How does an antibody grip a surface where acidic and basic side chains sit side by side? This site on an archaeal YjbQ family protein, built mostly from loops and helices, poses that problem: a charge that attracts one residue may repel its neighbor, and burying either means stripping away water.

Target sequence: MVEKISFRTSREVEIIDITGKVADIVKRSGVGSGIALVFTKHTTTAVIINENEPGLLGDLEELLSRLVPRGAGYRHDRIDDNAHSHLRGILLGPSVAVPVEEGRLLLGTWQRILFVELDGPRNREVYVKVCRC

Starting antibody Fv: VH: EVQLQESGPSLVKPSQTLSLTCSVTGDSLTRGYSSWIRKFPGNKLEYMGYITDDGVLVYHPSLKSRISITRDTSKNQYYLQLNSVTTEDTATYYCARRRLKYWGQGTSVTVSS VL: DIVLTQSPATLSVTPGDSVSLSCRASQSIIFDLHWYQQKSHESPRLLIKYTQFSESGIPSRFSGSGSGTDFTLSINSVETEDFGMYFCQQSYENPKTFGGGTKLEIK

Co-folded model of the target and the binder:
Amino acid sequence: MVEKISFRTSREVEIIDITGKVADIVKRSGVGSGIALVFTKHTTTAVIINENEPGLLGDLEELLSRLVPRGAGYRHDRIDDNAHSHLRGILLGPSVAVPVEEGRLLLGTWQRILFVELDGPRNREVYVKVCRC
Amino acid sequence: EVQLQESGPSLVKPSQTLSLTCSVTGDSLTRGYSSWIRKFPGNKLEYMGYITDDGVLVYHPSLKSRISITRDTSKNQYYLQLNSVTTEDTATYYCARRRLKYWGQGTSVTVSS
Amino acid sequence: DIVLTQSPATLSVTPGDSVSLSCRASQSIIFDLHWYQQKSHESPRLLIKYTQFSESGIPSRFSGSGSGTDFTLSINSVETEDFGMYFCQQSYENPKTFGGGTKLEIK
Repeated sequence: MVEKISFRTSREVEIIDITGKVADIVKRSGVGSGIALVFTKHTTTAVIINENEPGLLGDLEELLSRLVPRGAGYRHDRIDDNAHSHLRGILLGPSVAVPVEEGRLLLGTWQRILFVELDGPRNREVYVKVCRC
Repeated sequence: EVQLQESGPSLVKPSQTLSLTCSVTGDSLTRGYSSWIRKFPGNKLEYMGYITDDGVLVYHPSLKSRISITRDTSKNQYYLQLNSVTTEDTATYYCARRRLKYWGQGTSVTVSS
Repeated sequence: DIVLTQSPATLSVTPGDSVSLSCRASQSIIFDLHWYQQKSHESPRLLIKYTQFSESGIPSRFSGSGSGTDFTLSINSVETEDFGMYFCQQSYENPKTFGGGTKLEIK
């Protein structure tokens, strides 16, 4: 069974900690041991795991701006205006998989599940599938 | 060639609702952001708000209680409605699209008894 | 709200001079700063997007630089058609905001 998390983003680049919502889904699933897959279907978003620390998240936004600058003459921008958002999403990836043990996400002390908006504000959905294994 | 054209009244009485239309040719409202900007006497620009291609609305906080931006993708038009206007809403109103790449020619609106 | 402060308010120059217009943000906006030209009785025209990238059809004498809080629009060898108002605008966060403008006028 696939659960959905829906929300509206408010900025062009926005990083949202969704760990709590994913953890709630894992608890409701009744799965004691398995895997939780967190997946976005939006091509201008990403899902990552790292520390939710404001300085680090600011550094990430700045890094993306340097590696994939907006407006740098991308071919995709012949039909749209967001090639940088797609490319950043490709670099970061659309999903993470987290082990579930004792009915809980097996996350390190500093690990949070972060949804990354790269082309906001938009209505967004994230999918969570918890498999017993 | 992308063209934007504002239309609507040039004079509105205080307390009434200002309604403007932006007609778009050469581009589809199903892609890109659609914005309203106004320029006050004295050359001060204000970004009033926008609607995204998937329908998310963003309004300037000072206007949030009285502004509405809507669109009709089948007519390729989008609209500004500003309720309860005062003389301080006197400005030139612009529609703009694609993160302000394309601008209409502007329409002057005076709010006066 | 992010405040953009443009300086100088007025810049009087002779055609052929090279000039720099300043825009300073009240907090970091990384590279999310855009420049517009508005001549009398015309709509604003996008010149430079995201600090340094020229819009299609903009003369090469216009260039942008900066990052964070300090941004510059440079015009190398001003031409008579360049006189008018110049505005900076940030897109880093809502509400999007404009600077107060710099008037470029003939000396």

All structures and binding effects here are computed, not measured. HC and LC mark the binder's heavy and light chains, each numbered sequentially; residues without either label belong to the target.

## Isoleucine at LC 31

Problem: LC Phe31, in CDR-L1, rests against target Ser65. Does isoleucine in its place leave binding better or worse than in the starting design?

Solution: Worse, by prediction. No reliable pose emerges, so contacts cannot explain the loss. We keep phenylalanine.

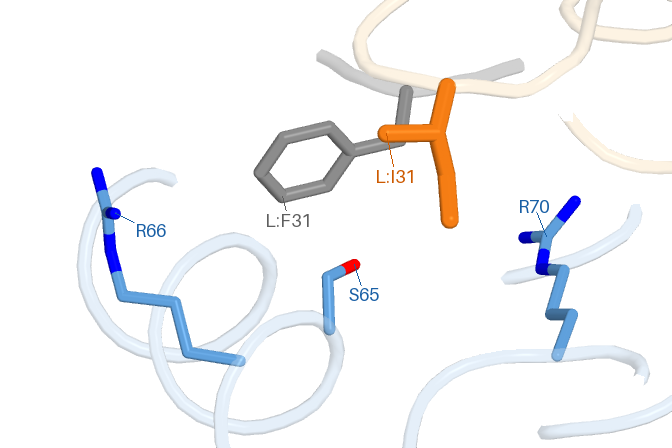
Isoleucine (orange) in place of LC Phe31 (gray), with target Ser65, Arg66 and Arg70 (blue). These views use one predicted model apiece and draw its polar contacts as dashes; the description keeps to bonds found in a majority of the models.

## Alanine at LC 51

Problem: LC Thr51, in CDR-L2, makes no lasting contact with the target. Is binding preserved with alanine in its place?

Solution: Yes, predicted binding is essentially preserved. Alanine makes no lasting contact either, so the interface probably depends little on this side chain. Threonine stays.

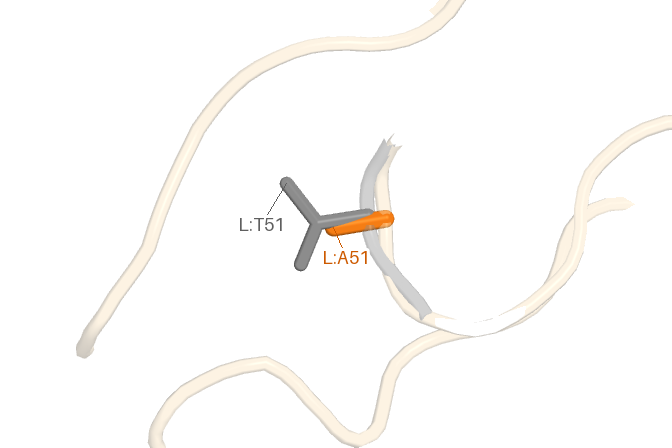
Alanine in place of LC Thr51, with no target residue near enough to draw.

## Glutamine at HC 53

Problem: HC Asp53, in CDR-H2, forms a salt bridge with target Arg122. How does a mutant with glutamine in its place bind?

Solution: In the model, much as the best design so far does. Glutamine lies against Arg122, and that contact may make up for the lost charge pair. Aspartate stays.

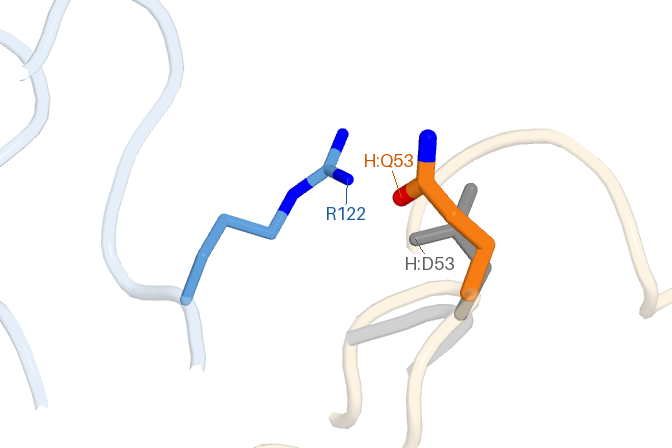
Glutamine in place of HC Asp53, with target Arg122.

## Leucine at LC 49

Problem: LC Lys49, a framework residue, leans on target Gly71. Does leucine in its place enhance binding?

Solution: No, computed binding is about the same. Leucine only grazes Gly71, which suggests that this contact contributes little. We keep lysine.

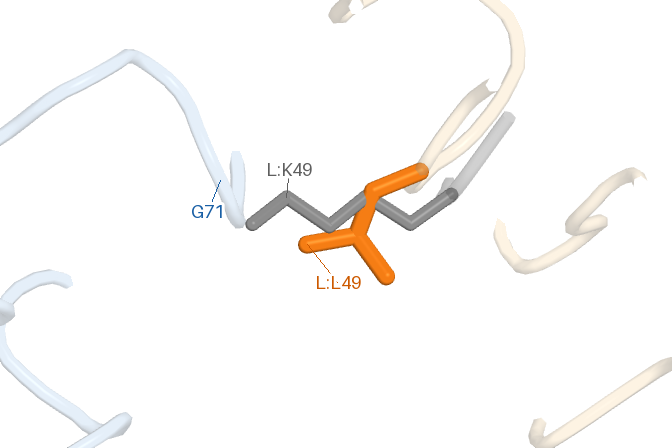
Leucine in place of LC Lys49, with target Gly71.

## Glutamine at LC 32

Problem: LC Asp32, in CDR-L1, forms a salt bridge with target Arg70. Can we order a mutant with glutamine in its place without worrying about losing binding?

Solution: No, predicted binding drops sharply, and the pose is uncertain. Glutamine presumably gives up the charge pair without supplying anything in return. The replacement is dropped.

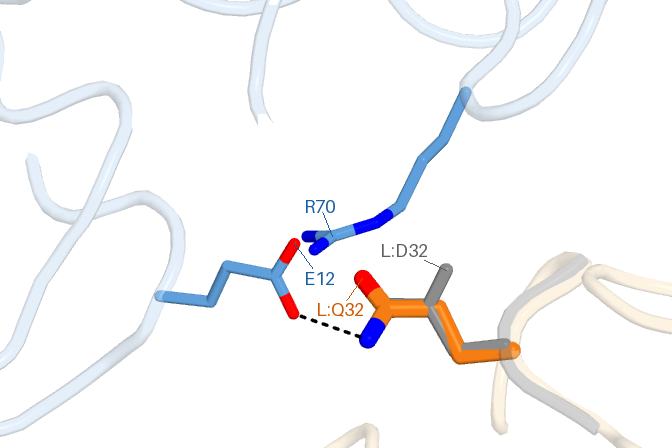
Glutamine in place of LC Asp32, with target Glu12 and Arg70.

## Glutamate at HC 52

Problem: HC Thr52, in CDR-H2, just brushes target Pro121. Does glutamate in its place leave binding better or worse?

Solution: Far worse, the model predicts, so threonine stays. Without a dependable pose we can only guess why: a longer, charged side chain may be hard to accommodate beside the nonpolar proline ring.

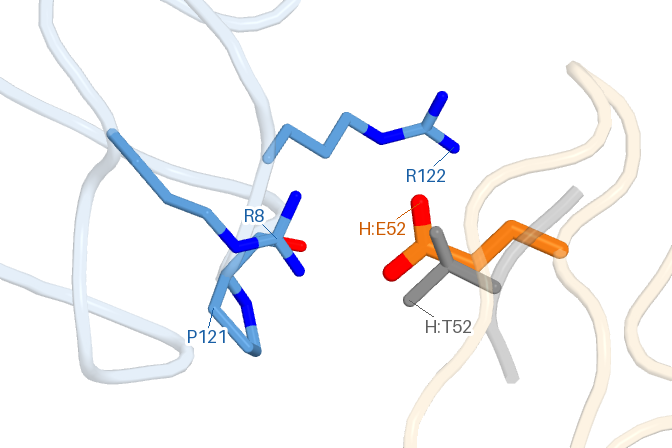
Glutamate in place of HC Thr52, with target Arg8, Pro121 and Arg122.

## Isoleucine at HC 58

Problem: HC Val58, also in CDR-H2, scarcely reaches target Pro121. Is binding preserved with isoleucine in its place?

Solution: Yes, modelled binding is essentially unchanged. The larger side chain settles against Pro121, but HC Asp54 loses its salt bridge to Arg122. Gain and loss may cancel, and valine stays.

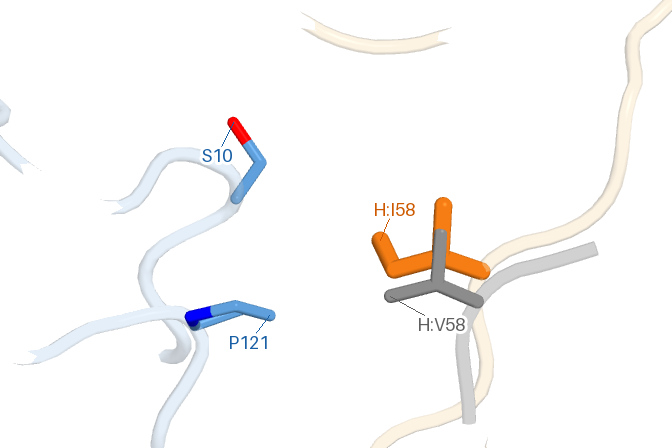
Isoleucine in place of HC Val58, with target Ser10 and Pro121.

## Histidine at LC 30

Problem: LC Ile30, in CDR-L1, sits against Glu61 and Glu62 on a target helix. How does a mutant with histidine in its place bind?

Solution: About as well as the best design so far, by prediction. Histidine finds no stable partner, while LC Phe31 loses contact with Ser65 and LC Phe53 with Pro69. The contacts do not explain why this costs so little. We keep isoleucine.

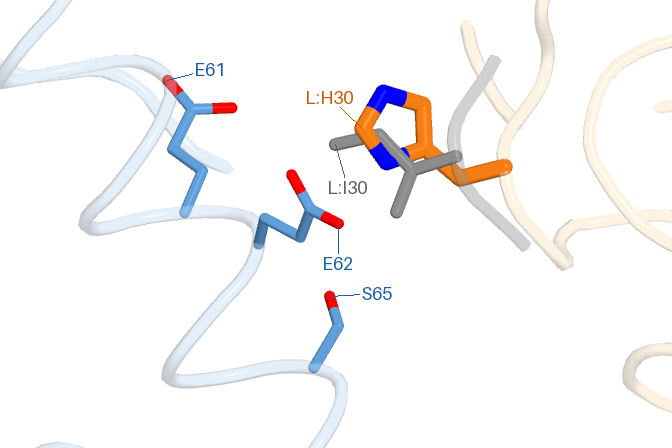
Histidine in place of LC Ile30, with target Glu61, Glu62 and Ser65.

## Asparagine at LC 32

Problem: Return to LC Asp32 and its salt bridge with target Arg70. Does asparagine in its place, similar in shape but neutral, enhance binding?

Solution: No, it reduces predicted binding and is set aside. Asparagine merely skims Glu12. Arg70 gains a hydrogen bond from LC Tyr50, but loses contact with LC Phe53 and now lies near the positive HC Arg99. An unbalanced charge, with little to compensate, is the likely cost.

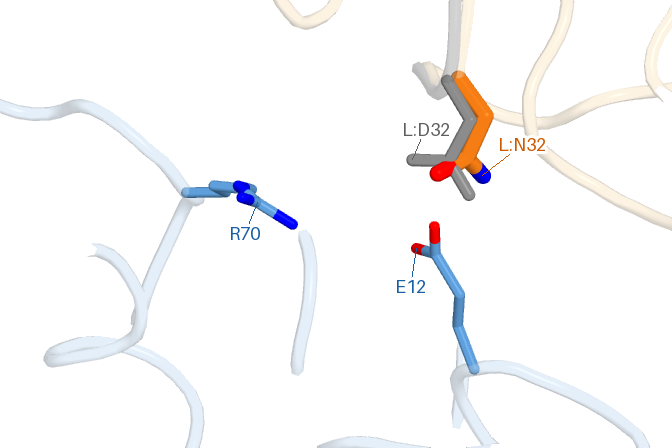
Asparagine in place of LC Asp32, with target Glu12 and Arg70.

## Tyrosine at LC 32

Problem: Now consider tyrosine in place of LC Asp32, the partner of target Arg70. Can we order this mutant without fear of losing binding?

Solution: Yes, binding is expected to improve. Tyrosine lies against Glu12 and Glu61 and hydrogen-bonds to Glu61. Elsewhere, HC Tyr33 gains contacts with Gly120 and Pro121, and HC Arg98 with Asp81. Salt bridges from HC Asp54 to Arg122 and HC Arg99 to Asp81 disappear, as does the contact of LC Ile30 with Glu61. Unlike the amides, tyrosine seems to repay the lost charge pair by reaching a new partner. This becomes the best design so far.

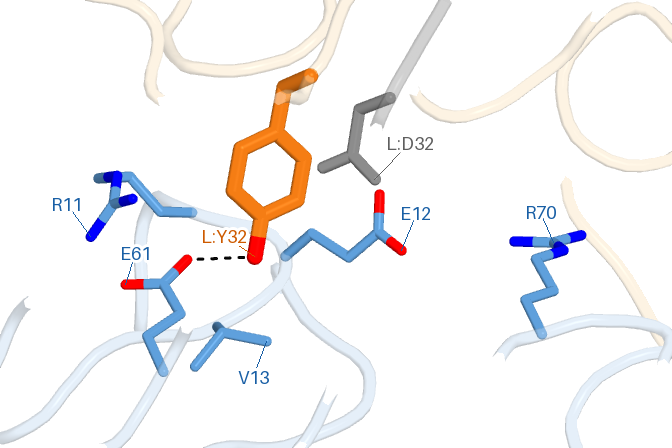
Tyrosine in place of LC Asp32, with target Glu12, Glu61 and Arg70 among the residues drawn.

## Phenylalanine at LC 32

Problem: LC Tyr32 touches target Glu12 and Glu61, hydrogen-bonding to the latter. Does phenylalanine in its place leave binding better or worse?

Solution: Worse, in the prediction. The ring still meets Glu12 but no longer engages Glu61. Since only the hydroxyl is removed, its hydrogen bond probably supplies part of tyrosine's advantage. Tyrosine stays.

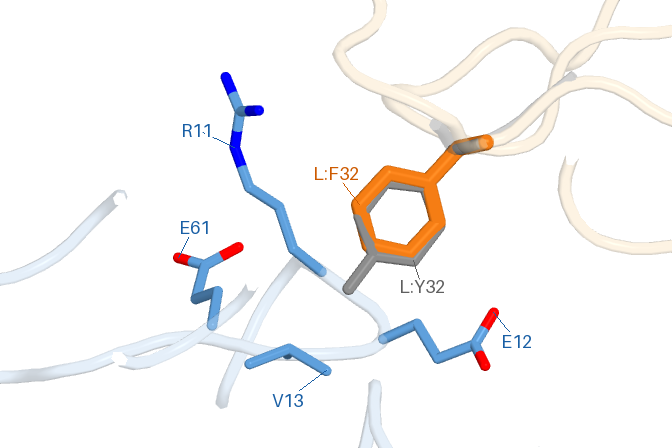
Phenylalanine in place of LC Tyr32, with target Arg11, Glu12, Val13 and Glu61.

## Aspartate at HC 101

Problem: HC Lys101, in CDR-H3, has no consistent contact with the target. Is binding preserved with aspartate in its place?

Solution: Preserved and improved, the model predicts. Aspartate forms a salt bridge with Arg70, plausibly filling the role that LC Asp32 once played. That appears to outweigh the new proximity of the positive LC Lys49 to Arg70 and a lost hydrogen bond from HC Tyr33 to the Asp119 backbone. We carry this replacement forward.

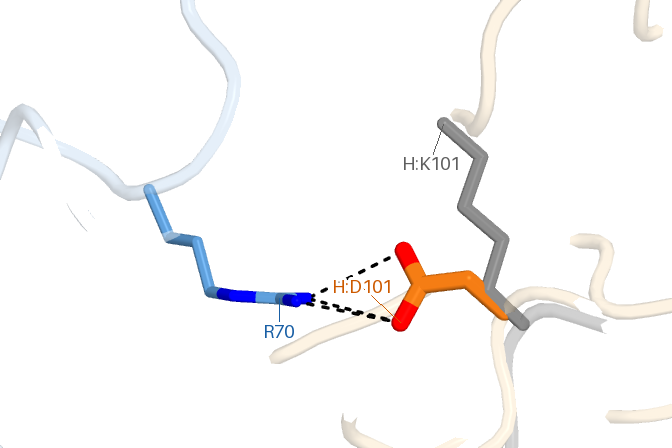
Aspartate in place of HC Lys101, with target Arg70.

## Tyrosine at LC 53

Problem: LC Phe53, in CDR-L2, rests on target Pro69. How does a mutant with tyrosine in its place bind?

Solution: It is predicted to bind much like the best design so far. The ring still meets Pro69, and the hydroxyl seems to add nothing. Phenylalanine stays.

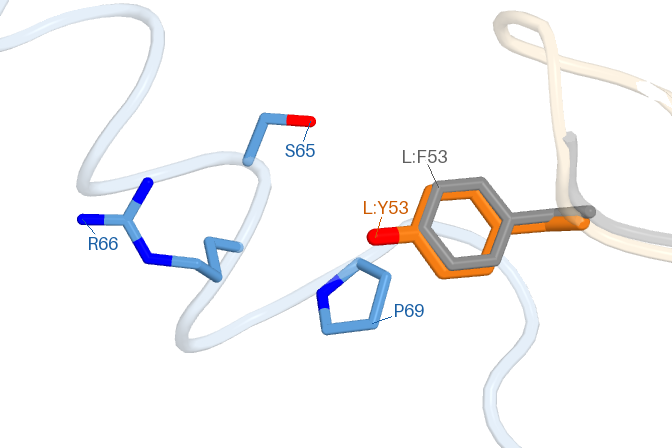
Tyrosine in place of LC Phe53, with target Ser65, Arg66 and Pro69.

## Isoleucine at LC 31, in the current design

Problem: LC Phe31 now touches target Glu61, Glu62 and Ser65. Does isoleucine in its place enhance binding?

Solution: Yes, it enhances predicted binding, and we keep it. Isoleucine retains contact with Glu62 and Ser65. HC Tyr33 regains its bond to Asp119, and LC Lys49 no longer sits close to Arg70. Against that, HC Asp101 nears the like-charged Asp81, LC Tyr32 loses contact with Glu12, and the HC Leu57 backbone loses a hydrogen bond to Arg8.

The same replacement hurts the starting design, so context matters. Perhaps a smaller side chain fits better beside LC Tyr32, though HC Asp101 could also be responsible.

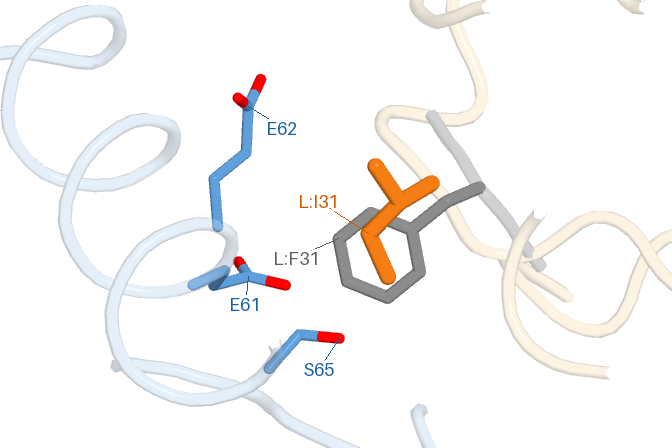
Isoleucine in place of LC Phe31, with target Glu61, Glu62 and Ser65.

## Phenylalanine at HC 33

Problem: HC Tyr33, in CDR-H1, hydrogen-bonds to the target backbone at Asp119, Gly120 and Pro121, and lies against the last two. Can we order phenylalanine in its place without risking binding?

Solution: Yes, binding is expected to hold steady. The hydrogen bonds go, but the ring still covers Gly120 and Pro121. Those bonds may barely repay the cost of taking the hydroxyl out of water. With no gain, tyrosine stays.

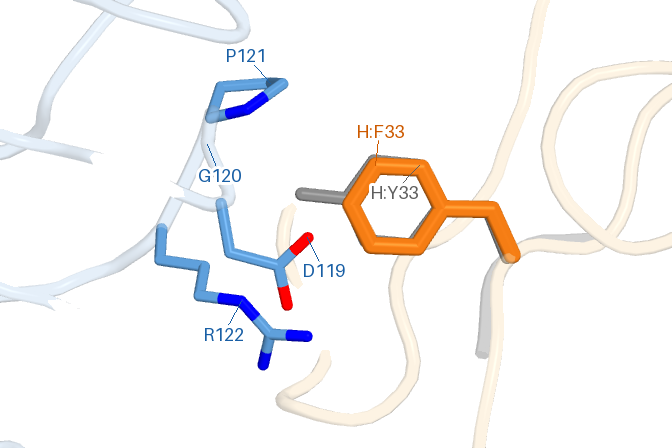
Phenylalanine in place of HC Tyr33, with target Asp119, Gly120, Pro121 and Arg122.

## Isoleucine at LC 50

Problem: LC Tyr50, in CDR-L2, presses against target Glu12 and Arg70 and hydrogen-bonds to Glu12. Does isoleucine in its place leave binding better or worse?

Solution: Far worse, by prediction. Isoleucine makes only glancing contact with Ser65, which LC Ile31 stops touching. HC Asp101 is no longer close to Asp81, but that relief apparently cannot offset losing both ring and hydroxyl. We keep tyrosine.

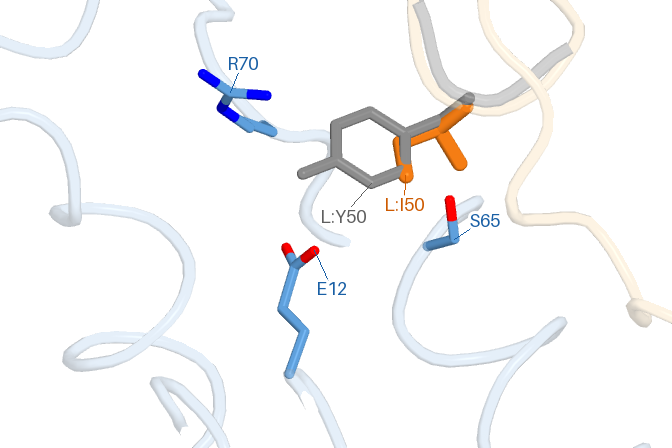
Isoleucine in place of LC Tyr50, with target Glu12, Ser65 and Arg70.

## What the target asks of a binder

The best design overall has isoleucine in place of LC Phe31, tyrosine in place of LC Asp32 and aspartate in place of HC Lys101. It is predicted to bind far better than the start, with a confidently modelled interface.

Final sequence: VH: EVQLQESGPSLVKPSQTLSLTCSVTGDSLTRGYSSWIRKFPGNKLEYMGYITDDGVLVYHPSLKSRISITRDTSKNQYYLQLNSVTTEDTATYYCARRRLDYWGQGTSVTVSS VL: DIVLTQSPATLSVTPGDSVSLSCRASQSIIIYLHWYQQKSHESPRLLIKYTQFSESGIPSRFSGSGSGTDFTLSINSVETEDFGMYFCQQSYENPKTFGGGTKLEIK

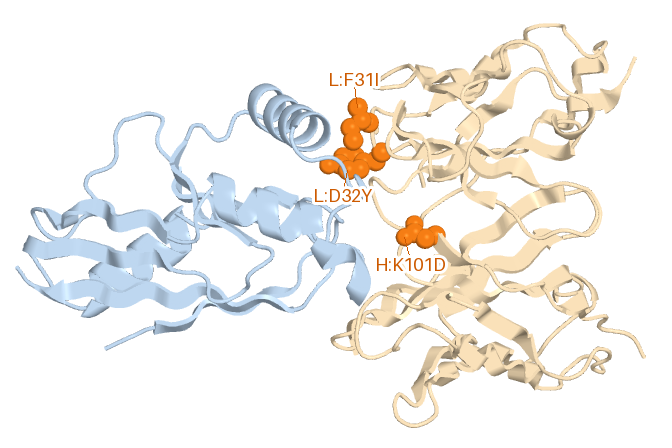
The final complex, with the target pale blue, the binder pale orange and the side chains that differ from the start as orange spheres.

The predictions favor tyrosines that reach the target's glutamates, LC 32 for Glu61 and LC 50 for Glu12, and an acid at HC 101 to pair with Arg70. With these present, they prefer isoleucine to phenylalanine at LC 31, against the helix. At HC 33 and LC 53, either phenylalanine or tyrosine serves against a target proline.

The modelled interface also rests on salt bridges from HC Arg31 and HC Arg98 to Asp80, HC Arg98 to Asp81, and HC Arg99 to Glu12 and Asp119, though no mutant tests those arginines. The charge at HC 53, facing Arg122, appears dispensable.

The predictions argue against an amide or a ring without its hydroxyl at LC 32, isoleucine at LC 50, and glutamate at HC 52, beside Pro121.